# Minibinder variants against a gamma carbonic anhydrase family protein

The target was a bacterial gamma carbonic anhydrase family protein.

Target sequence: MSIYALRERKPRFGEGCWVAHNATVIGRVEAGRNVNIWYNAVIRGDNDPIVIGDNTNIQDGSILHNDDGIPLTIGSDVTIGHMVMLHGCTVGDGTLIGINAVVLNNAVIGKHCIIGANALIPEGKVIPDRSLVVGSPGRVIRELSDDEIAGITRNAAHYVANARQYEEELEPLDAAAVLGR

Starting binder sequence: GLSWRTVPGLSDEERAVFREAEEELDAINQELAETGDQAAWDEAYEALYQKFYEWVEENGSSEAFDVLQSIFFAV

Predicted starting complex, target first:
């Protein structure tokens, strides 16, 4: 039980998407190709659209939401790390959002950025393309190298492959039998 | 994420460097837990990432970049 409509508003998925069985996806969510949504993630599209580009991963426990008038837009080849909170922001193509980061309303994160673990991107903050951002509140500390950007691309591709593996290989077991009950 | 202990293709030198990175990160996390000083943590984290990034840039394989990102961004 994972994907829900709210009356006329229902999620749309491109080819090759994978959604963990206990993730929650509700309403006006527009996902591209090969989007993969991991365990206990919540994507609640009960306001303006939530848009997710191709090959983007939404890792375990992450929360995507927004307010009326403030869409949430995530580009392609983006990594949304574990336990990330995205609320009404823009995330450019090829960006990596580190574990436990928070990105608030109207923040705009450019293409090919790294947002460090546990960072806070305040409301309305604009992060230029190719930025390395750390801290709470987040600060741009330098520009990324080409090798750092290539690593982000490989991470997104790795998660697409990982989702394929889960789709093919994950099998439920009888918990009582395994636990000796 | 990728573990420096198990990822194929890392050299012994690369594994030693990433062991050090994890130990130094644990140390600054412990300091934050004891003091609550987020600004000091932010500064120390930035310095650690830059230190290990520079080593990987000069000496590391492409696999080392992936491991660096796993350690510092937990993705």
């Amino acid at each position: 039980m994972s994907i829900y409509a709210l009356r006329e508003r229902k999620p749309r998925f491109g080819e090759g998407c994978w959604v963990a069985h206990n993730a929650t996806v509700i309403g006006r969510v527009e996902a591209g190709r090969n989007v993969n949504i991991w365990y206990n993630a919540v994507i609640r599209g009960d306001n303006d659209p939530i848009v997710i580009g191709d090959n983007t991963n939404i890792q375990d426990g992450s929360i995507l939401h927004n307010d009326d008038g403030i869409p949430l837009t995530i580009g392609s080849d983006v990594t949304i790390g574990h336990m990330v909170m995205l609320h009404g922001c823009t995330v450019g193509d090829g960006t990596l959002i580190g574990i436990n980061a928070v990105v608030l309303n109207n923040a705009v994160i450019g293409k090919h950025c790294i947002i460090g673990a546990n960072a806070l991107i305040p409301e309305g903050k604009v992060i230029p393309d190719r930025s390395l951002v750390v801290g709470s509140p987040g600060r741009v500390i330098r520009e990324l190298s080409d090798d750092e950007i290539a690593g982000i691309t490989r991470n997104a591709a790795h998660y697409v492959a990982n989702a394929r593996q889960y789709e093919e290989e994950l099998e439920p077991l009888d918990a009582a039998a395994v636990l000796g009950r | 994420g990728l573990s420096w202990r198990t990822v194929p293709g890392l050299s012994d030198e690369e594994r030693a460097v990433f062991r050090e990175a994890e130990e130094e990160l644990d140390a600054i996390n412990q300091e934050l837990a004891e003091t609550g000083d987020q600004a000091a943590w932010d500064e120390a984290y930035e310095a650690l990432y830059q230190k290990f990034y520079e080593w990987v840039e000069e000496n590391g394989s492409s696999e080392a970049f992936d491991v660096l990102q796993s350690i510092f961004f937990a993705v």

Nothing was measured at the bench; all structures and effects on binding were computed predictions.

## 1. Glu46Met

In the starting design, which was the first baseline, Glu46 on binder helix 2 formed a salt bridge with target Arg139 and lay against Val134 and Ile141. With methionine, predicted binding was essentially unchanged, and the baseline stood. Met46 kept the nonpolar contacts without the salt bridge, suggesting that the charge pair added little net benefit.

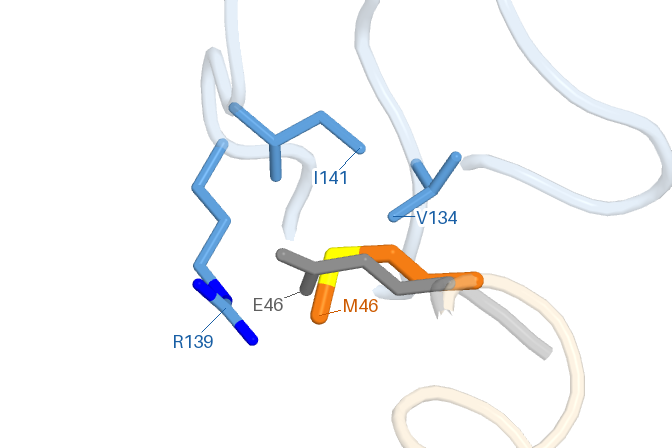
Glu46Met near target Val134, Arg139 and Ile141, with the old side chain gray, the new one orange and target residues blue. These views use one predicted model apiece and draw its polar contacts as dashes; only those that persist from model to model count as bonds in the text.

## 2. Gln50Met

One turn further along helix 2, the binder's Gln50 hydrogen-bonded to target Arg142. The replacement was predicted to diminish binding and was dropped. The design could not be placed reliably on the target, but a thioether would probably be a poorer partner for arginine than an amide.

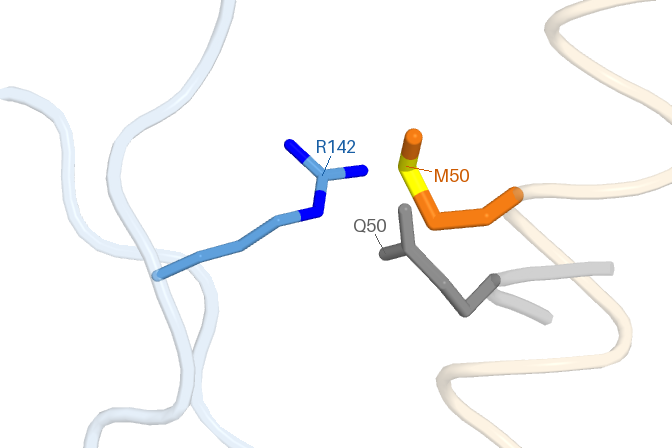
Gln50Met beside target Arg142.

## 3. Gln50Glu

The same glutamine, the partner of target Arg142, became a similarly sized acid. Predicted binding was improved, and this design became the baseline. Glu50 rested against Arg142 in a salt bridge, while binder Tyr45 gained a hydrogen bond to the backbone of target Ala117. Pairing the arginine with an opposite charge was the likely benefit.

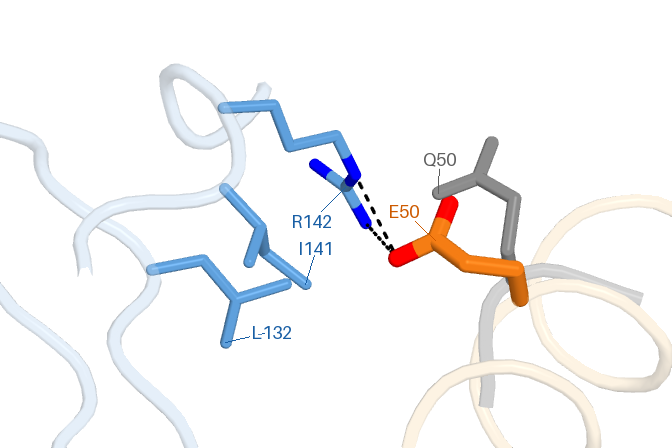
Gln50Glu among target Leu132, Ile141 and Arg142.

## 4. Tyr49Lys + Val75Asp

Binder Tyr49, on helix 2, leaned on target Leu132 and hydrogen-bonded to Glu148, while the binder's terminal Val75 met target Thr79 and Leu96. Together the replacements were expected to hurt binding severely, and neither was kept. No dependable bound arrangement emerged. Putting charges against nonpolar surface plausibly cost binding, though the share of each replacement was unknown.

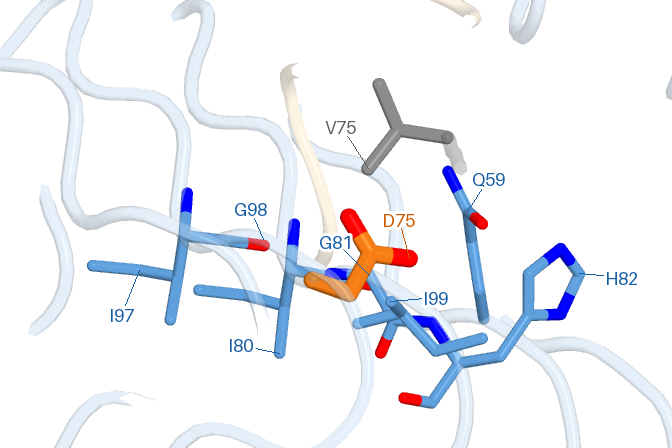
Val75Asp, laid onto the earlier design's pose, near target Gln59, His82 and Ile99.

## 5. Phe65Leu + Ala74Gly

Phe65 on binder helix 3 contacted target Asp147, and Ala74 in the binder's tail sat against target Ile99. The pair was predicted to boost binding, and both entered the baseline. Leu65 still met Asp147, whereas Gly74 only grazed target Gln59, His82 and Ile99. These contacts did not explain the gain. Glycine may have let the tail settle more easily, but neither replacement was tried alone.

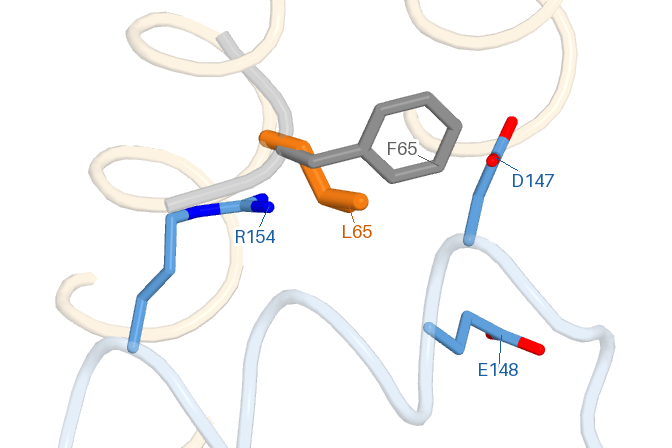
Phe65Leu beside target Asp147, Glu148 and Arg154.

## 6. Tyr53Glu + Phe73Leu

Tyr53 on binder helix 2 hydrogen-bonded to target Ser145 and rested on Glu148. Phe73 on helix 3 nestled against target Leu96, Ile114 and Gly116, its backbone hydrogen-bonded to that of Ile99. Predicted binding was sharply reduced, so the baseline stayed.

Glu53 formed a salt bridge with target Arg142 but lay close to the like-charged Glu148, and binder Glu57 approached target Asp147. Leu73 retained its predecessor's contacts except Gly116. Repulsion between acids and a less well filled hydrophobic site could both have contributed.

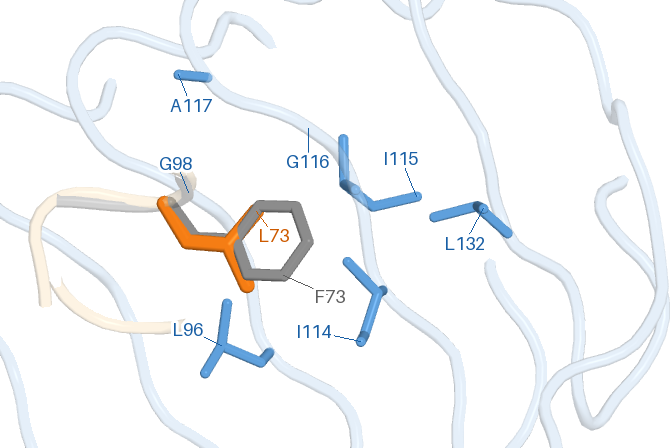
Phe73Leu among target Leu96, Ile114 and Gly116.

## 7. Asp42Asn + Phe72Trp

Asp42 on binder helix 2 touched target Gly135 and hydrogen-bonded to the backbone of Ser136; Phe72 on helix 3 merely brushed target Ala117. This design was predicted to diminish binding greatly and was set aside.

Asn42 held no lasting contact, and Trp72 remained at the margin by Ala117. Binder Tyr45 lost its hold on target Ala117 and Val134, and Glu46 shifted from target Ile141 to Val134. Removing the carboxylate may have loosened helix 2, although the bulkier tryptophan could also have been responsible.

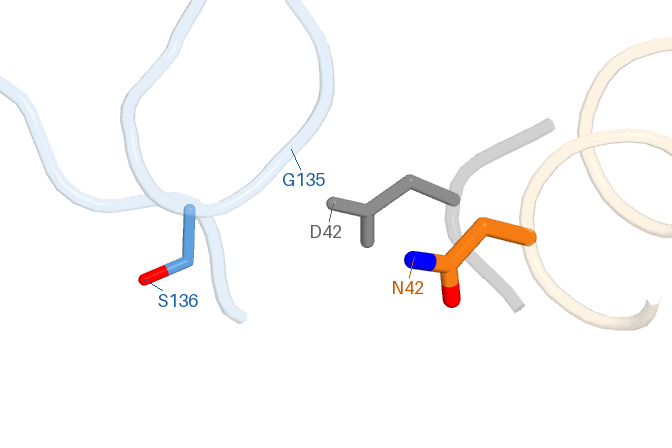
Asp42Asn beside target Gly135 and Ser136.

## 8. Asp42Ile

Here binder Asp42, the partner of target Gly135 and Ser136, was replaced alone. Predicted binding fell steeply, and aspartate was retained. Ile42 lay against target Val134 and Gly135, but its side chain could not hydrogen-bond. The links from binder Tyr45 to target Ala117 and from Glu46 to target Arg139 also disappeared, and Glu57 neared target Asp147. A new backbone hydrogen bond from binder Gly1 to target Tyr159 did not compensate. Aspartate seemed to anchor this end of helix 2.

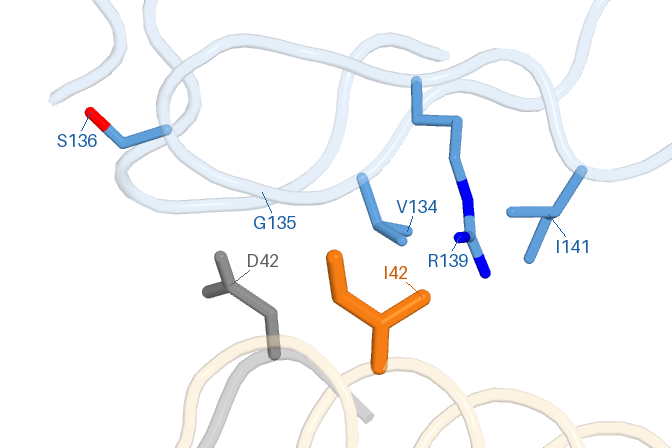
Asp42Ile near target Val134, Gly135, Ser136 and Arg139.

## 9. Lys51Arg

Lys51 on binder helix 2 had no persistent contact with the target. Arginine was expected neither to help nor to hurt binding, and was not adopted. It also stayed clear of the target, as suited a charge-preserving swap outside the interface.

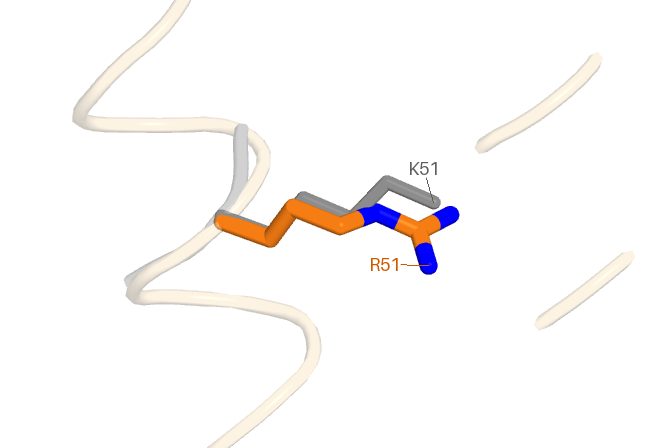
Lys51Arg, with no target residue near enough to draw.

## 10. Glu46Asp + Glu50Lys

Binder Glu46 paired with target Arg139 and touched Ile141, while Glu50 paired with target Arg142. Shortening one acid and reversing the other's charge greatly reduced predicted binding, and both replacements were discarded. The modelled complex was too uncertain to yield contacts. Lysine facing Arg142 was the likelier cause, since position 46 had tolerated losing its salt bridge, but this design did not separate the two.

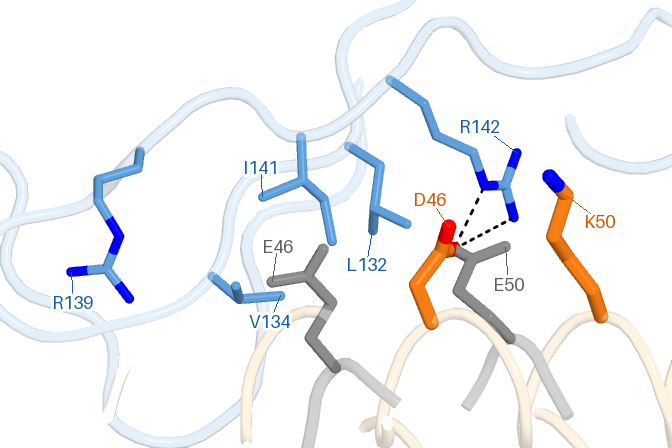
Glu46Asp + Glu50Lys near target Arg139, Ile141 and Arg142.

## 11. Phe73Val

The ring of binder Phe73 covered target Leu96, Ile114 and Gly116. Valine was expected to hurt binding badly and was not carried forward. Val73 kept the backbone bond to target Ile99 and touched Leu96, Gly98 and Gly116, but no longer reached Ile114. Binder Gln69 also lost contact with target Gly151, and Glu57 drew near target Asp147. The short, branched side chain probably left this hydrophobic site underfilled.

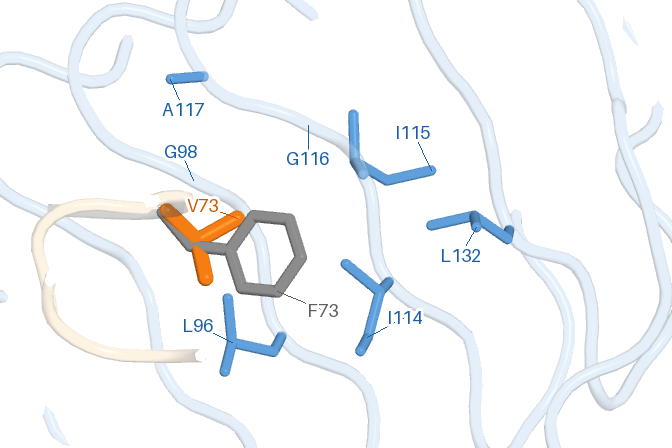
Phe73Val among target Leu96, Gly98, Ile114 and Gly116.

## 12. Phe72Asn

Binder Phe72 made only glancing contact with target Ala117. With asparagine, predicted binding was much reduced, and phenylalanine stayed. No trustworthy placement was obtained, and the slight original contact did not account for the loss. The ring may have supported the binder's own fold, or asparagine, a poor helix former, may have unsettled the neighboring Phe73.

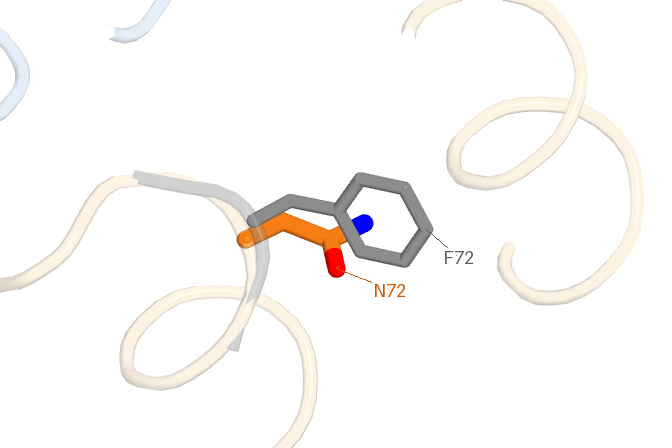
Phe72Asn, with no target residue close enough to show.

## 13. Gln38Val

Gln38, early in binder helix 2, just reached target Asn118. The replacement was predicted to diminish binding and was left out. Val38 had no stable target contact, binder Asp42 let go of target Gly135 and Ser136, and Tyr45 lost its bond to target Ala117. Beta-branched valine may have disturbed the start of the helix and displaced these neighbors.

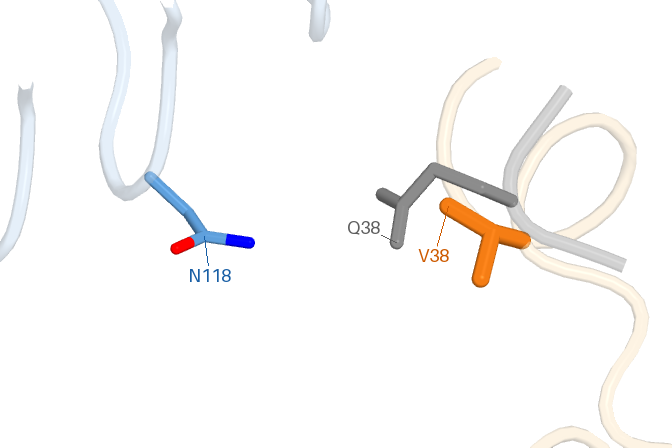
Gln38Val beside target Asn118.

## 14. Gln69Leu

On binder helix 3, Gln69 hydrogen-bonded to the backbone of target Glu148 and lay over Gly151. Predicted binding was about the same with leucine, leaving the baseline in place. Leu69 kept only the Gly151 contact, so the hydrogen bond appeared dispensable, or was offset by nonpolar packing.

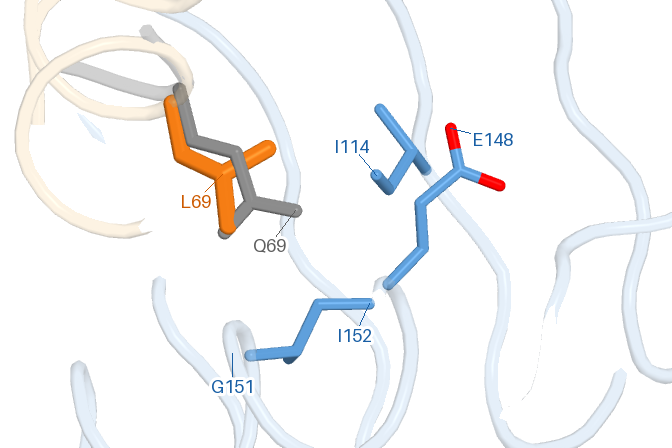
Gln69Leu near target Ile114, Glu148, Gly151 and Ile152.

## 15. Glu50Trp

Binder Glu50 lay alongside target Arg142 in a salt bridge. Tryptophan was predicted to diminish binding strongly and was rejected. Trp50 still pressed against the arginine but offered no countercharge, and binder Tyr45 lost its bond to target Ala117. New contacts from binder Gly1 to target Tyr159 and from Phe73 to target Leu132 did not make up the difference. Charge apparently mattered more here than bulk.

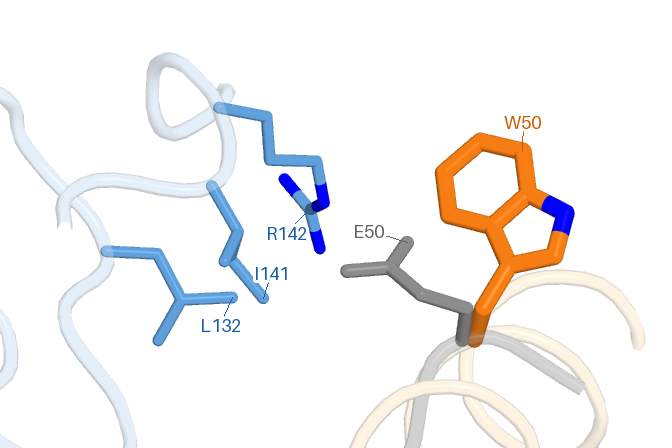
Glu50Trp among target Leu132, Ile141 and Arg142.

## 16. Phe18Leu + Glu46Ala

Phe18 on binder helix 1 had no sustained target contact, while Glu46 paired with target Arg139 and touched Ile141. The combination was expected to help binding, and both replacements joined the baseline.

Leu18 remained off the interface, and Ala46 sat against target Val134. Binder Tyr45 gained packing against target Ala117, while Gln69 lost its contact with target Gly151. A small, helix-favoring alanine may have let helix 2 seat better, but Leu18 could equally have acted through the binder's fold.

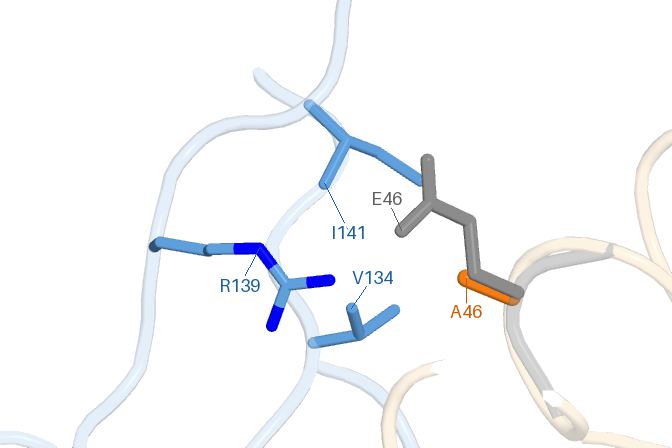
Glu46Ala near target Val134, Arg139 and Ile141.

## The best design and what the predictions favored

Design 16 was the best overall, with predicted binding far better than the start and a confidently modelled interface. It carried Phe18Leu + Glu46Ala + Gln50Glu + Phe65Leu + Ala74Gly.

Final binder sequence: GLSWRTVPGLSDEERAVLREAEEELDAINQELAETGDQAAWDEAYAALYEKFYEWVEENGSSEALDVLQSIFFGV

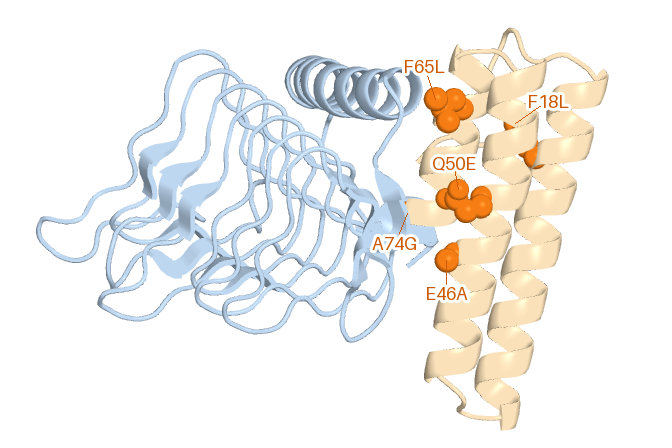
The whole final complex, with the target pale blue, the binder pale orange and side chains that differ from the start as orange spheres.

The predictions favored a binder with acidic anchors on helix 2 and an aromatic one on helix 3: Asp42 at the backbone of target Ser136, Glu50 opposite target Arg142, and Phe73 against target Leu96, Ile114 and Gly116. They also favored keeping binder Phe72 and Gln38 despite their slight contacts. Support for Tyr49, Tyr53 and Val75, as for Leu18, Ala46, Leu65 and Gly74, came only from paired replacements. Binder Tyr45 and Asp66, the salt-bridge partner of target Arg154, belonged to the interface but were never varied.

Binder position 46 did not need its charge, 69 accepted leucine and 51 accepted arginine. The predictions argued against nonpolar side chains at 42 or 50, valine at 38 or 73, and asparagine at 72. Less certainly, they disfavored a positive charge facing target Arg142, an acid beside target Glu148, and charges against target Leu96 or Leu132.